A nanobody against bacterial 5-hydroxyisourate hydrolase

Target sequence: MSKISTHALDLTRGRPAAGLGVRLLHQGKLLTEITTNADGRSEAPLALDPATGDYQIEFSVGPYYRQLGIDSPFLETVPIAFRVTAGESYHIPLSFTPWAYSTYRGS

Starting nanobody: QVQLAETGGGLVQPGGARTLSCAASESVSSMNVMGWYRQAPGKPRELVAEILKNGKPIYGDSLKGRFTISRDNAANTVNLQMNNLAPEDTALYYCNALLYLRGKMYDYWGQGTQVTVSS

Folding the sequences together gives this model.
Amino acid sequence: MSKISTHALDLTRGRPAAGLGVRLLHQGKLLTEITTNADGRSEAPLALDPATGDYQIEFSVGPYYRQLGIDSPFLETVPIAFRVTAGESYHIPLSFTPWAYSTYRGS
Amino acid sequence: QVQLAETGGGLVQPGGARTLSCAASESVSSMNVMGWYRQAPGKPRELVAEILKNGKPIYGDSLKGRFTISRDNAANTVNLQMNNLAPEDTALYYCNALLYLRGKMYDYWGQGTQVTVSS
Repeated sequence: MSKISTHALDLTRGRPAAGLGVRLLHQGKLLTEITTNADGRSEAPLALDPATGDYQIEFSVGPYYRQLGIDSPFLETVPIAFRVTAGESYHIPLSFTPWAYSTYRGS
Repeated sequence: QVQLAETGGGLVQPGGARTLSCAASESVSSMNVMGWYRQAPGKPRELVAEILKNGKPIYGDSLKGRFTISRDNAANTVNLQMNNLAPEDTALYYCNALLYLRGKMYDYWGQGTQVTVSS
């Protein structure tokens, strides 16, 4: 069973980003919306057996830092667009601060 | 320098309850995050619960709603109410505070308080 998943790491705290809003879009339409758990993950995969096509994950970094009492004047929403081939799994982690982020295709 | 002192540990029977308290040398309401971690022998330290500056609690996944974190500004403590305790909850419980000041995150830890659930 293939899936789309994520893992969020808050580099300002050096800890998983708990309470981070995450949205998954498929061809521009909202498919899934969750808040990360204590491990910086979704409770269930963002998608199971995703169809071939264009996807985007959106991470609400601004609201995340504001709940901690930390300004995030530069990064508000981080979009990551990617293509999916049906039958393949995609793990797309995010590491971030208020000023920078990185991602890659994990396993 | 923020100093944290845990109290409330000890021996408890299965099914019992216990409240841990963390006193801070600075205002608990000024911390960006305060919370509790635990470490059982041979296991990594894990998040039990934390309370964010806006008052929102975050709980570790393994706790199944048995624990409640609260911030008491009048007493200047962060408290962990633990209910329906089981032997797997036996661990050294640490208070943690994170303070974000002038672009830097300061990370403070207490010495820990032992909770032992008898089998």

Residues are numbered sequentially along each chain, without an antibody numbering scheme. All structures and changes in binding described here came from computation, and none from experiment.

The site on the hydrolase had a basic patch, R13 and R15, and a helical stretch presenting Q67 and L68, followed by G69 and I70 in a loop. The nanobody met the arginines with E50 from CDR2, Y37 from the framework, and N96, L98, M105 and D107 from CDR3. Its N32 in CDR1 and residues 52 to 54 in CDR2 faced the helix end. Binder I58 rested on target A18 and A38, binder Y100 on target T12 and I70, and binder D61 lay near the like-charged target D39 and E43.

A script chose the substitutions, all in the nanobody. Each step was built on the incumbent, the best design up to that point.

Step 1. K56Y and Y100I were made together. K56 had only grazed target G19, T35 and Q67, while Y100 had lain against T12 and I70. The predicted effect on binding, judged against the incumbent, was a large reduction. The variant could not be placed reliably on the target, so there were no contacts to explain the loss or assign it to either substitution.

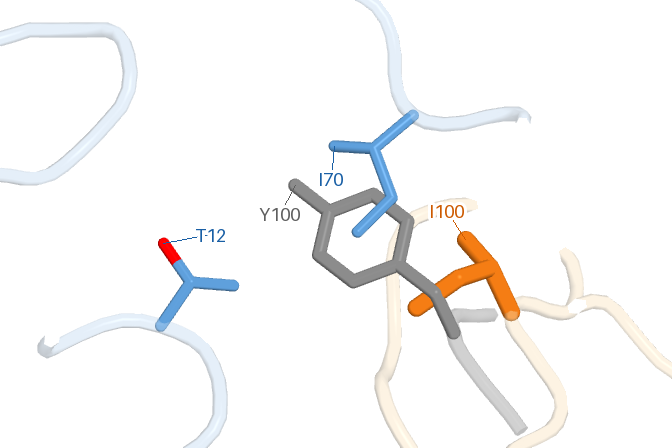
Y100I beside target T12 and I70, with the old side chain in gray, the new one in orange and the target's residues in blue. The close-ups each come from a single predicted structure, whose polar contacts are dashed; the text counts only contacts that most of the models share.

Step 2. N54D, L98I and D107S came next. N54 had touched target Q67 and shared a backbone hydrogen bond with it, L98 had leaned on R13 and R15, and D107 had formed a salt bridge with R15. After these substitutions, the predicted affinity was much lower. D54 kept the Q67 contacts, but I98 and S107 made no lasting contact, and binder N96 lost its hydrogen bond to R15. A looser hold on the arginines may have been responsible.

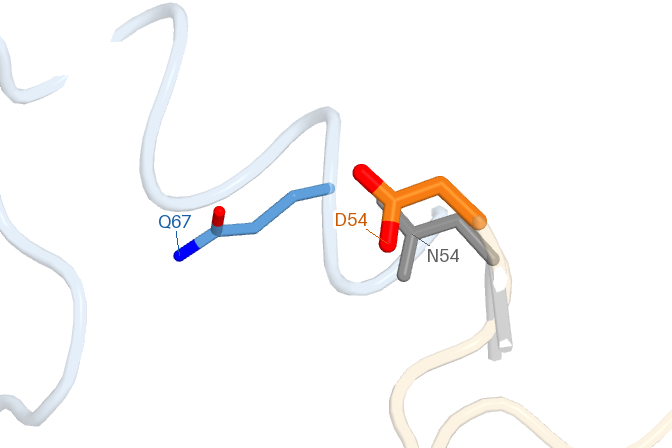
N54D beside target Q67.

Step 3. L52S put a small polar residue in place of a leucine that had rested on target Q67 and L68. Relative to the incumbent, it left the modelled association about the same and was not kept. S52 still touched L68 and hydrogen-bonded to the Q67 backbone. Binder N54 and G55 gained hydrogen bonds to the backbone of R66 and Q67, respectively, while K53 left L68. The new polar contacts plausibly offset the lost nonpolar surface.

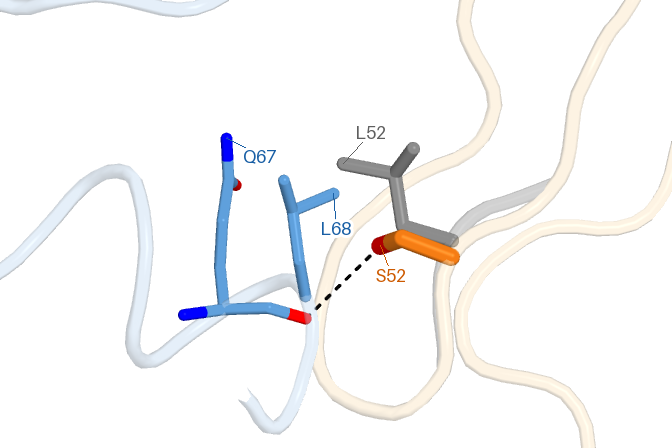
L52S beside target Q67 and L68.

Step 4. V33Q was paired with D107W. V33 had just brushed target R13 and L68, and D107 had paired with the charge of R15. What they produced was much weaker predicted binding. Q33 hydrogen-bonded to R13 and W107 lay against both arginines, but the salt bridge was gone, and binder N96 and L98 lost contact with R15. The bulky indole may have crowded those neighbors, although Q33 could also have contributed.

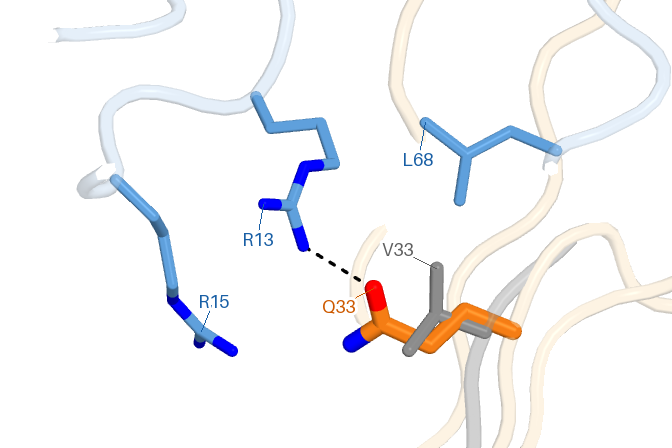
V33Q among target R13, R15 and L68.

Step 5. N32M, N96Q and M105F were combined. N32 had hydrogen-bonded to the backbone of target L68, N96 had done so with R15, and M105 had covered T12 and R13. Against the incumbent, this variant lost heavily on predicted affinity. Its position on the target was uncertain, leaving the cause unresolved.

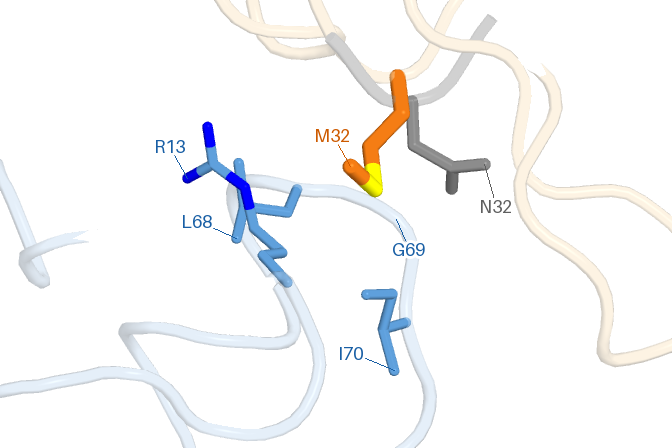
N32M near target R13, L68, G69 and I70.

Step 6. E50A removed the CDR2 carboxylate that had formed a salt bridge with target R13. Its computed effect on binding was a large reduction. A50 made no persistent contact with the target. Because the substitution stood alone, it was good evidence that pairing R13 with an acid here helped anchor the modelled complex.

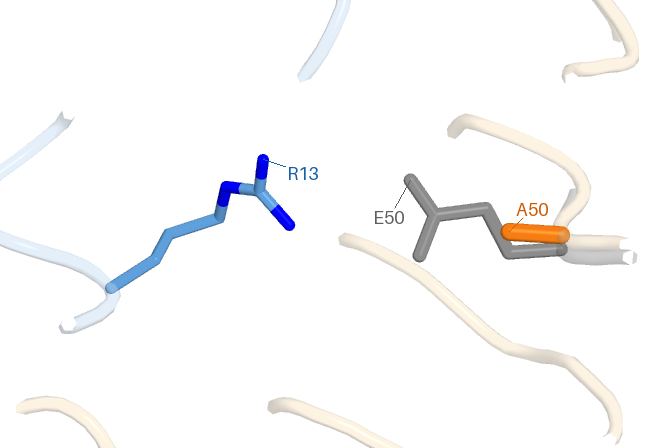
E50A beside target R13.

Step 7. L52T, N96A and M105T shortened side chains across the site. L52 had touched target Q67 and L68, N96 had hydrogen-bonded to R15, and M105 had touched T12 and R13. Afterward, the expected affinity was far lower. No dependable model of the complex emerged, so the substitutions' shares of the loss could not be separated.

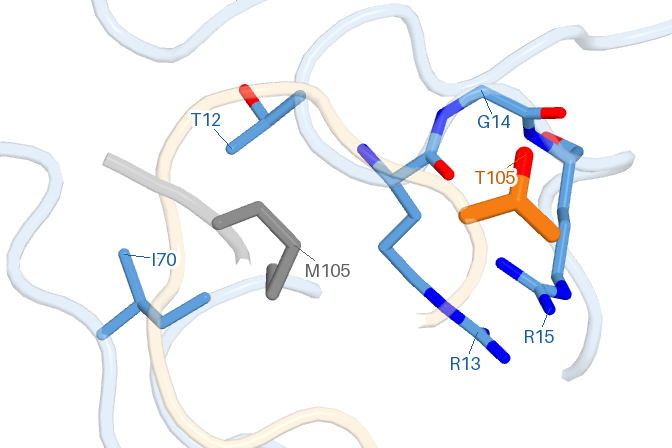
M105T, with the variant laid onto the earlier design's pose, near target T12, R13, G14, R15 and I70.

Step 8. N32I, L52I and L98Y were tried together. N32 had hydrogen-bonded to the target L68 backbone, L52 had rested on Q67 and L68, and L98 had lain along R13 and R15. Relative to the incumbent, they greatly weakened the predicted association. Isoleucine's side chain cannot hydrogen-bond as asparagine's does, but with no trustworthy placement of the nanobody, that explanation was only a guess.

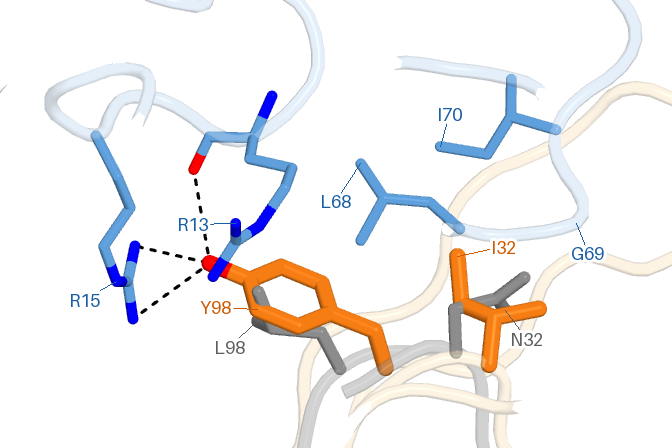
L98Y and N32I near target R13, R15, L68, G69 and I70.

Step 9. M105F was made by itself, replacing the methionine that had lain across target T12 and R13. What it produced was much weaker modelled binding. F105 kept those partners and also reached I70, while binder Y100 lost contact with T12. The rigid ring may have fitted worse than flexible methionine and displaced its neighbor. This substitution could also account for some of the loss in step 5.

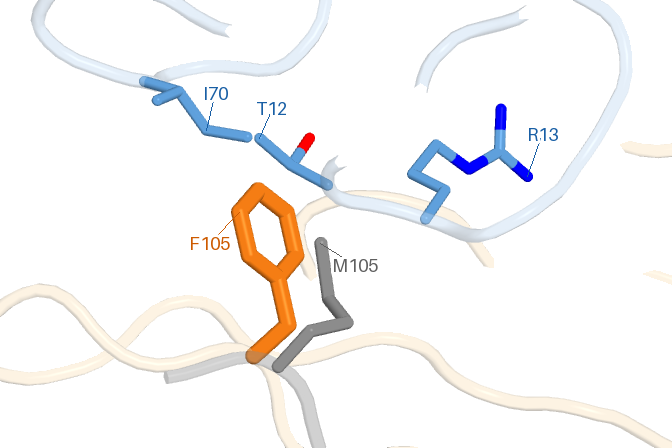
M105F against target T12, R13 and I70.

Step 10. L52F, Y100E and D107S were combined. L52 had touched target Q67 and L68, Y100 had touched T12 and I70, and D107 had bridged to R15. Against the incumbent, the variant won on predicted affinity, and all three substitutions were carried forward. F52 kept the helix contacts, E100 touched only I70, and binder V33 and M105 gained contacts with L68 and I70, respectively. S107, N96 and L98 all lost their hold on R15. Better packing around L68 and I70 may have outweighed that loss, though no single substitution could be credited.

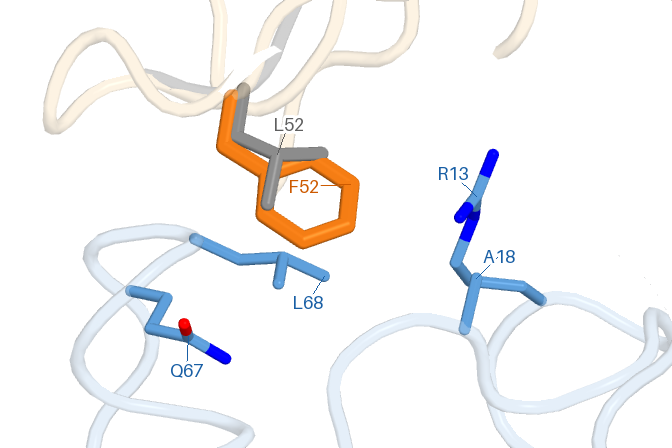
L52F among target R13, A18, Q67 and L68.

Step 11. N54A trimmed the residue that had touched target Q67 and hydrogen-bonded to it backbone to backbone. Its predicted effect on binding was roughly neutral, and the incumbent stayed. A54 preserved both interactions, although binder K53 slipped off L68. A main-chain hydrogen bond needs no side-chain amide, which probably explains the tolerance.

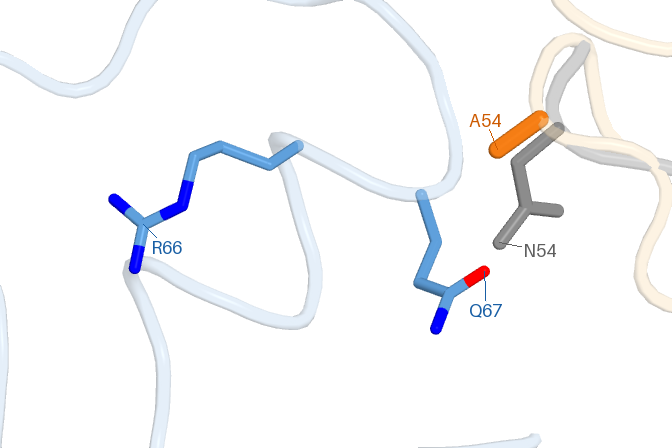
N54A beside target R66 and Q67.

Step 12. N32S and N54G shrank the residues that had hydrogen-bonded to the backbone of target L68 and Q67, respectively. After the pair, the computed affinity was much lower. Those bonds survived and S32 also touched L68, but G54 no longer packed against Q67 and binder V33 left L68. Glycine may have loosened CDR2 where alanine had not, although the serine could equally have been at fault.

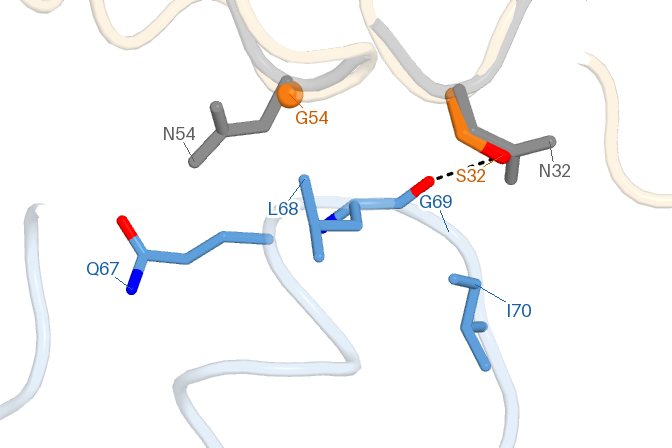
N32S and N54G along target Q67, L68, G69 and I70.

Step 13. F52T removed the ring that had lain against target Q67 and L68. Relative to the incumbent, it sharply weakened the modelled association. T52 touched L68 and hydrogen-bonded to the Q67 backbone, and binder N32 and N54 gained bonds to the backbone of G69 and R66. However, V33 and K53 both came off L68. Since serine had matched leucine in step 3, the loss suggested a particular benefit from the aromatic ring, or a poor fit for branched threonine.

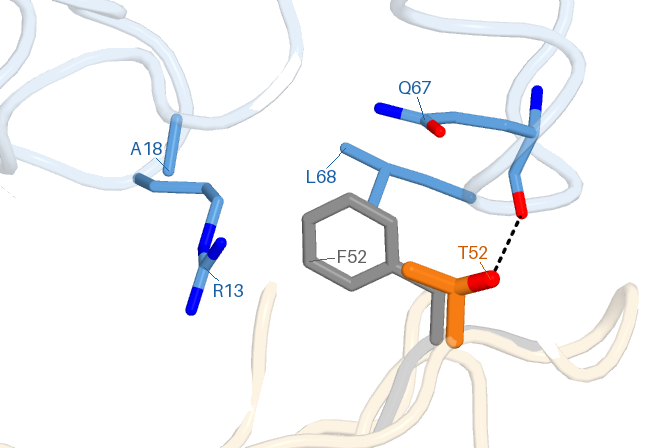
F52T among target R13, A18, Q67 and L68.

Step 14. L98E put an acid in place of a leucine that by then touched only target R13. What it produced was tighter predicted binding, and the variant became the incumbent. E98 formed salt bridges with R13 and R15. Leucine could only lie alongside the arginines, whereas glutamate could also complement their charge, the likely source of the gain.

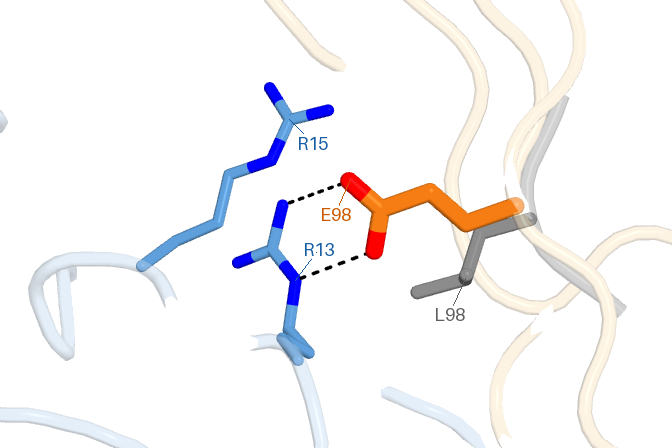
L98E beside target R13 and R15.

Step 15. N32L, K53Y and M105I were made together. N32 had hydrogen-bonded to the target L68 backbone, K53 had touched L68, and M105 had covered T12 and R13. Against the incumbent, the variant lost badly on expected affinity. L32 traded the hydrogen bond for contact with I70, Y53 touched L68 and G69, and I105 kept methionine's partners. Binder V33, Y37 and E100 lost packing against R13, R15 and I70, respectively. The new side chains may have unsettled the wider fit, but none could be singled out.

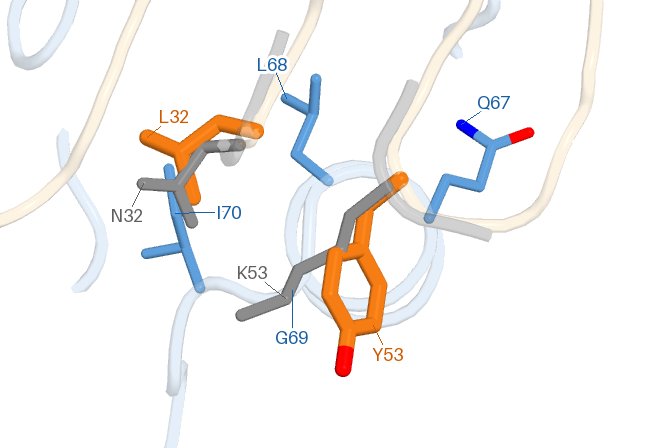
K53Y and N32L along target Q67, L68, G69 and I70.

Step 16. F52Y was paired with S107D, which restored the starting aspartate. F52 had rested on target Q67 and L68, and S107 had scarcely reached R15. The predicted effect on binding was an improvement, and both substitutions were kept. Y52 retained the helix contacts and hydrogen-bonded to the A18 backbone, presumably through its hydroxyl. D107 bridged to R15 again and binder E98 settled against that arginine, while V33 and Y37 lost packing against R13 and R15. Either new polar interaction could have supplied the gain.

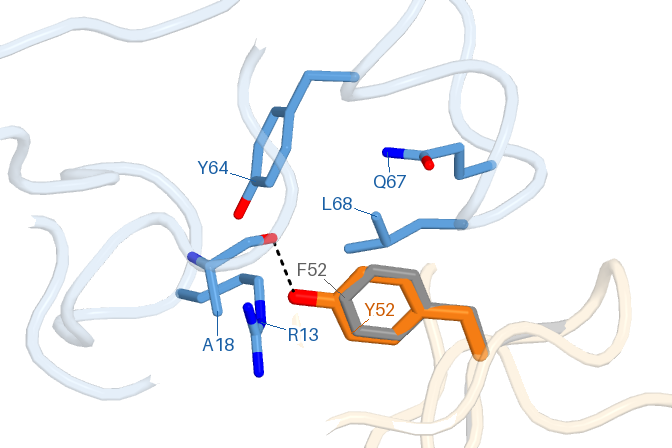
F52Y among target R13, A18, Y64, Q67 and L68.

Step 17. N54A was combined with E98L. N54 had touched target Q67 and bonded to its backbone, and E98 had bridged R13 and R15. After these substitutions, the predicted affinity was lower. A54 kept the Q67 contacts, but L98 merely touched R13. Binder Y52 gained a hydrogen bond to R13, while K53 left L68 and M105 left T12. As N54A had been neutral in step 11, the lost charge at 98 was the likelier cause.

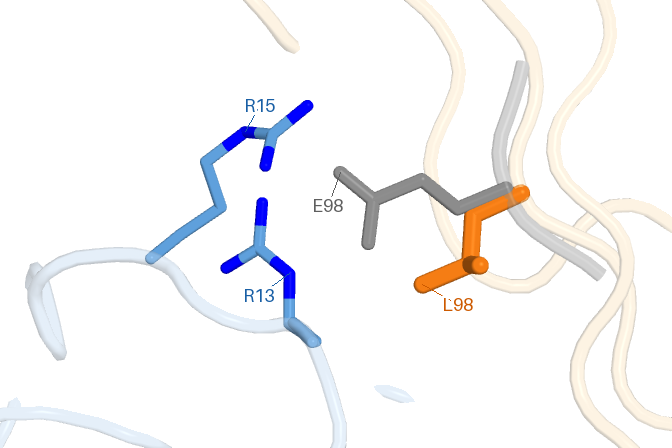
E98L beside target R13 and R15.

Step 18. K53R, N54A and E100Y were tried together. K53 and N54 had shared backbone hydrogen bonds with target Q67 and touched L68 and Q67, respectively, and E100 had touched I70. Relative to the incumbent, they left the computed association essentially unchanged and were not adopted. The backbone bonds held and Y100 reached T12 as well as I70, but R53 did not touch L68 and binder M105 left I70. These positions seemed tolerant, though opposing effects could have cancelled.

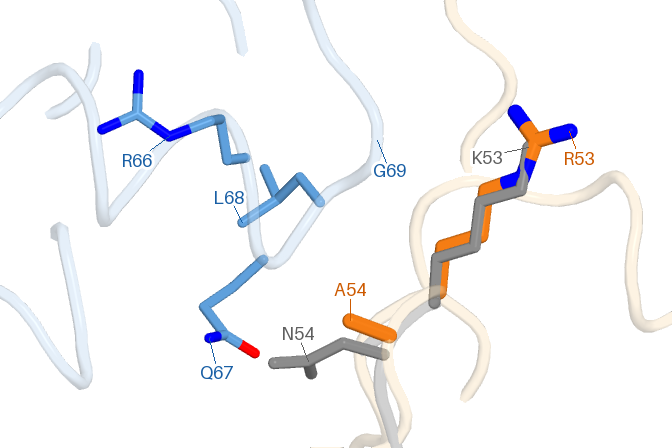
K53R and N54A along target R66, Q67, L68 and G69.

The best design overall came from step 16 and differed from the start by L52Y, L98E and Y100E. It was predicted to bind far better than the starting nanobody, with a confidently modelled interface.

Final nanobody: QVQLAETGGGLVQPGGARTLSCAASESVSSMNVMGWYRQAPGKPRELVAEIYKNGKPIYGDSLKGRFTISRDNAANTVNLQMNNLAPEDTALYYCNAELELRGKMYDYWGQGTQVTVSS

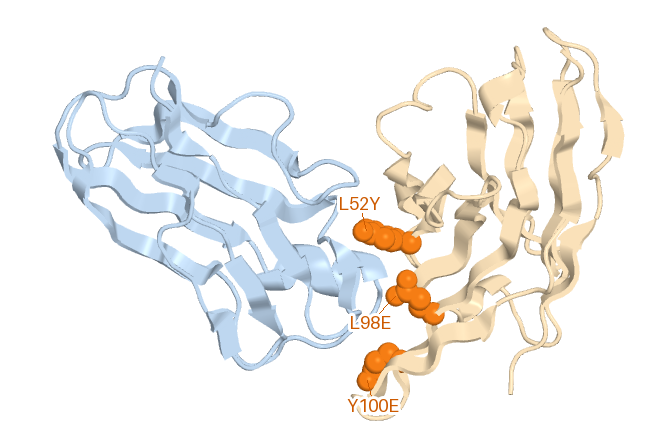
The whole final complex, with the target pale blue, the binder pale orange and the side chains that differ from the start as orange spheres.

Above all, the predictions favored acids around target R13 and R15. Binder E50 paired with R13 and E98 with both arginines, and each was supported by a single substitution. D107 paired with R15, alongside hydrogen bonds from Y37 and N96, but its case was weaker, since one improved design had serine there.

At the helix end, the predictions favored an aromatic residue at binder position 52, with tyrosine covering target Q67 and L68 and reaching the A18 backbone. Binder residues 53 and 54 held Q67 through their main chain, and alanine sufficed at 54. They also favored keeping the flexible M105 against target T12 and I70, while position 100 accepted either glutamate or tyrosine.

The substitutions to avoid, by these predictions, were those removing the acid at 50 or 98, threonine in place of the ring at 52, and phenylalanine at 105. Every variant that replaced N32 or N96, or carried G54 or W107, also fared much worse, though always in company with other substitutions.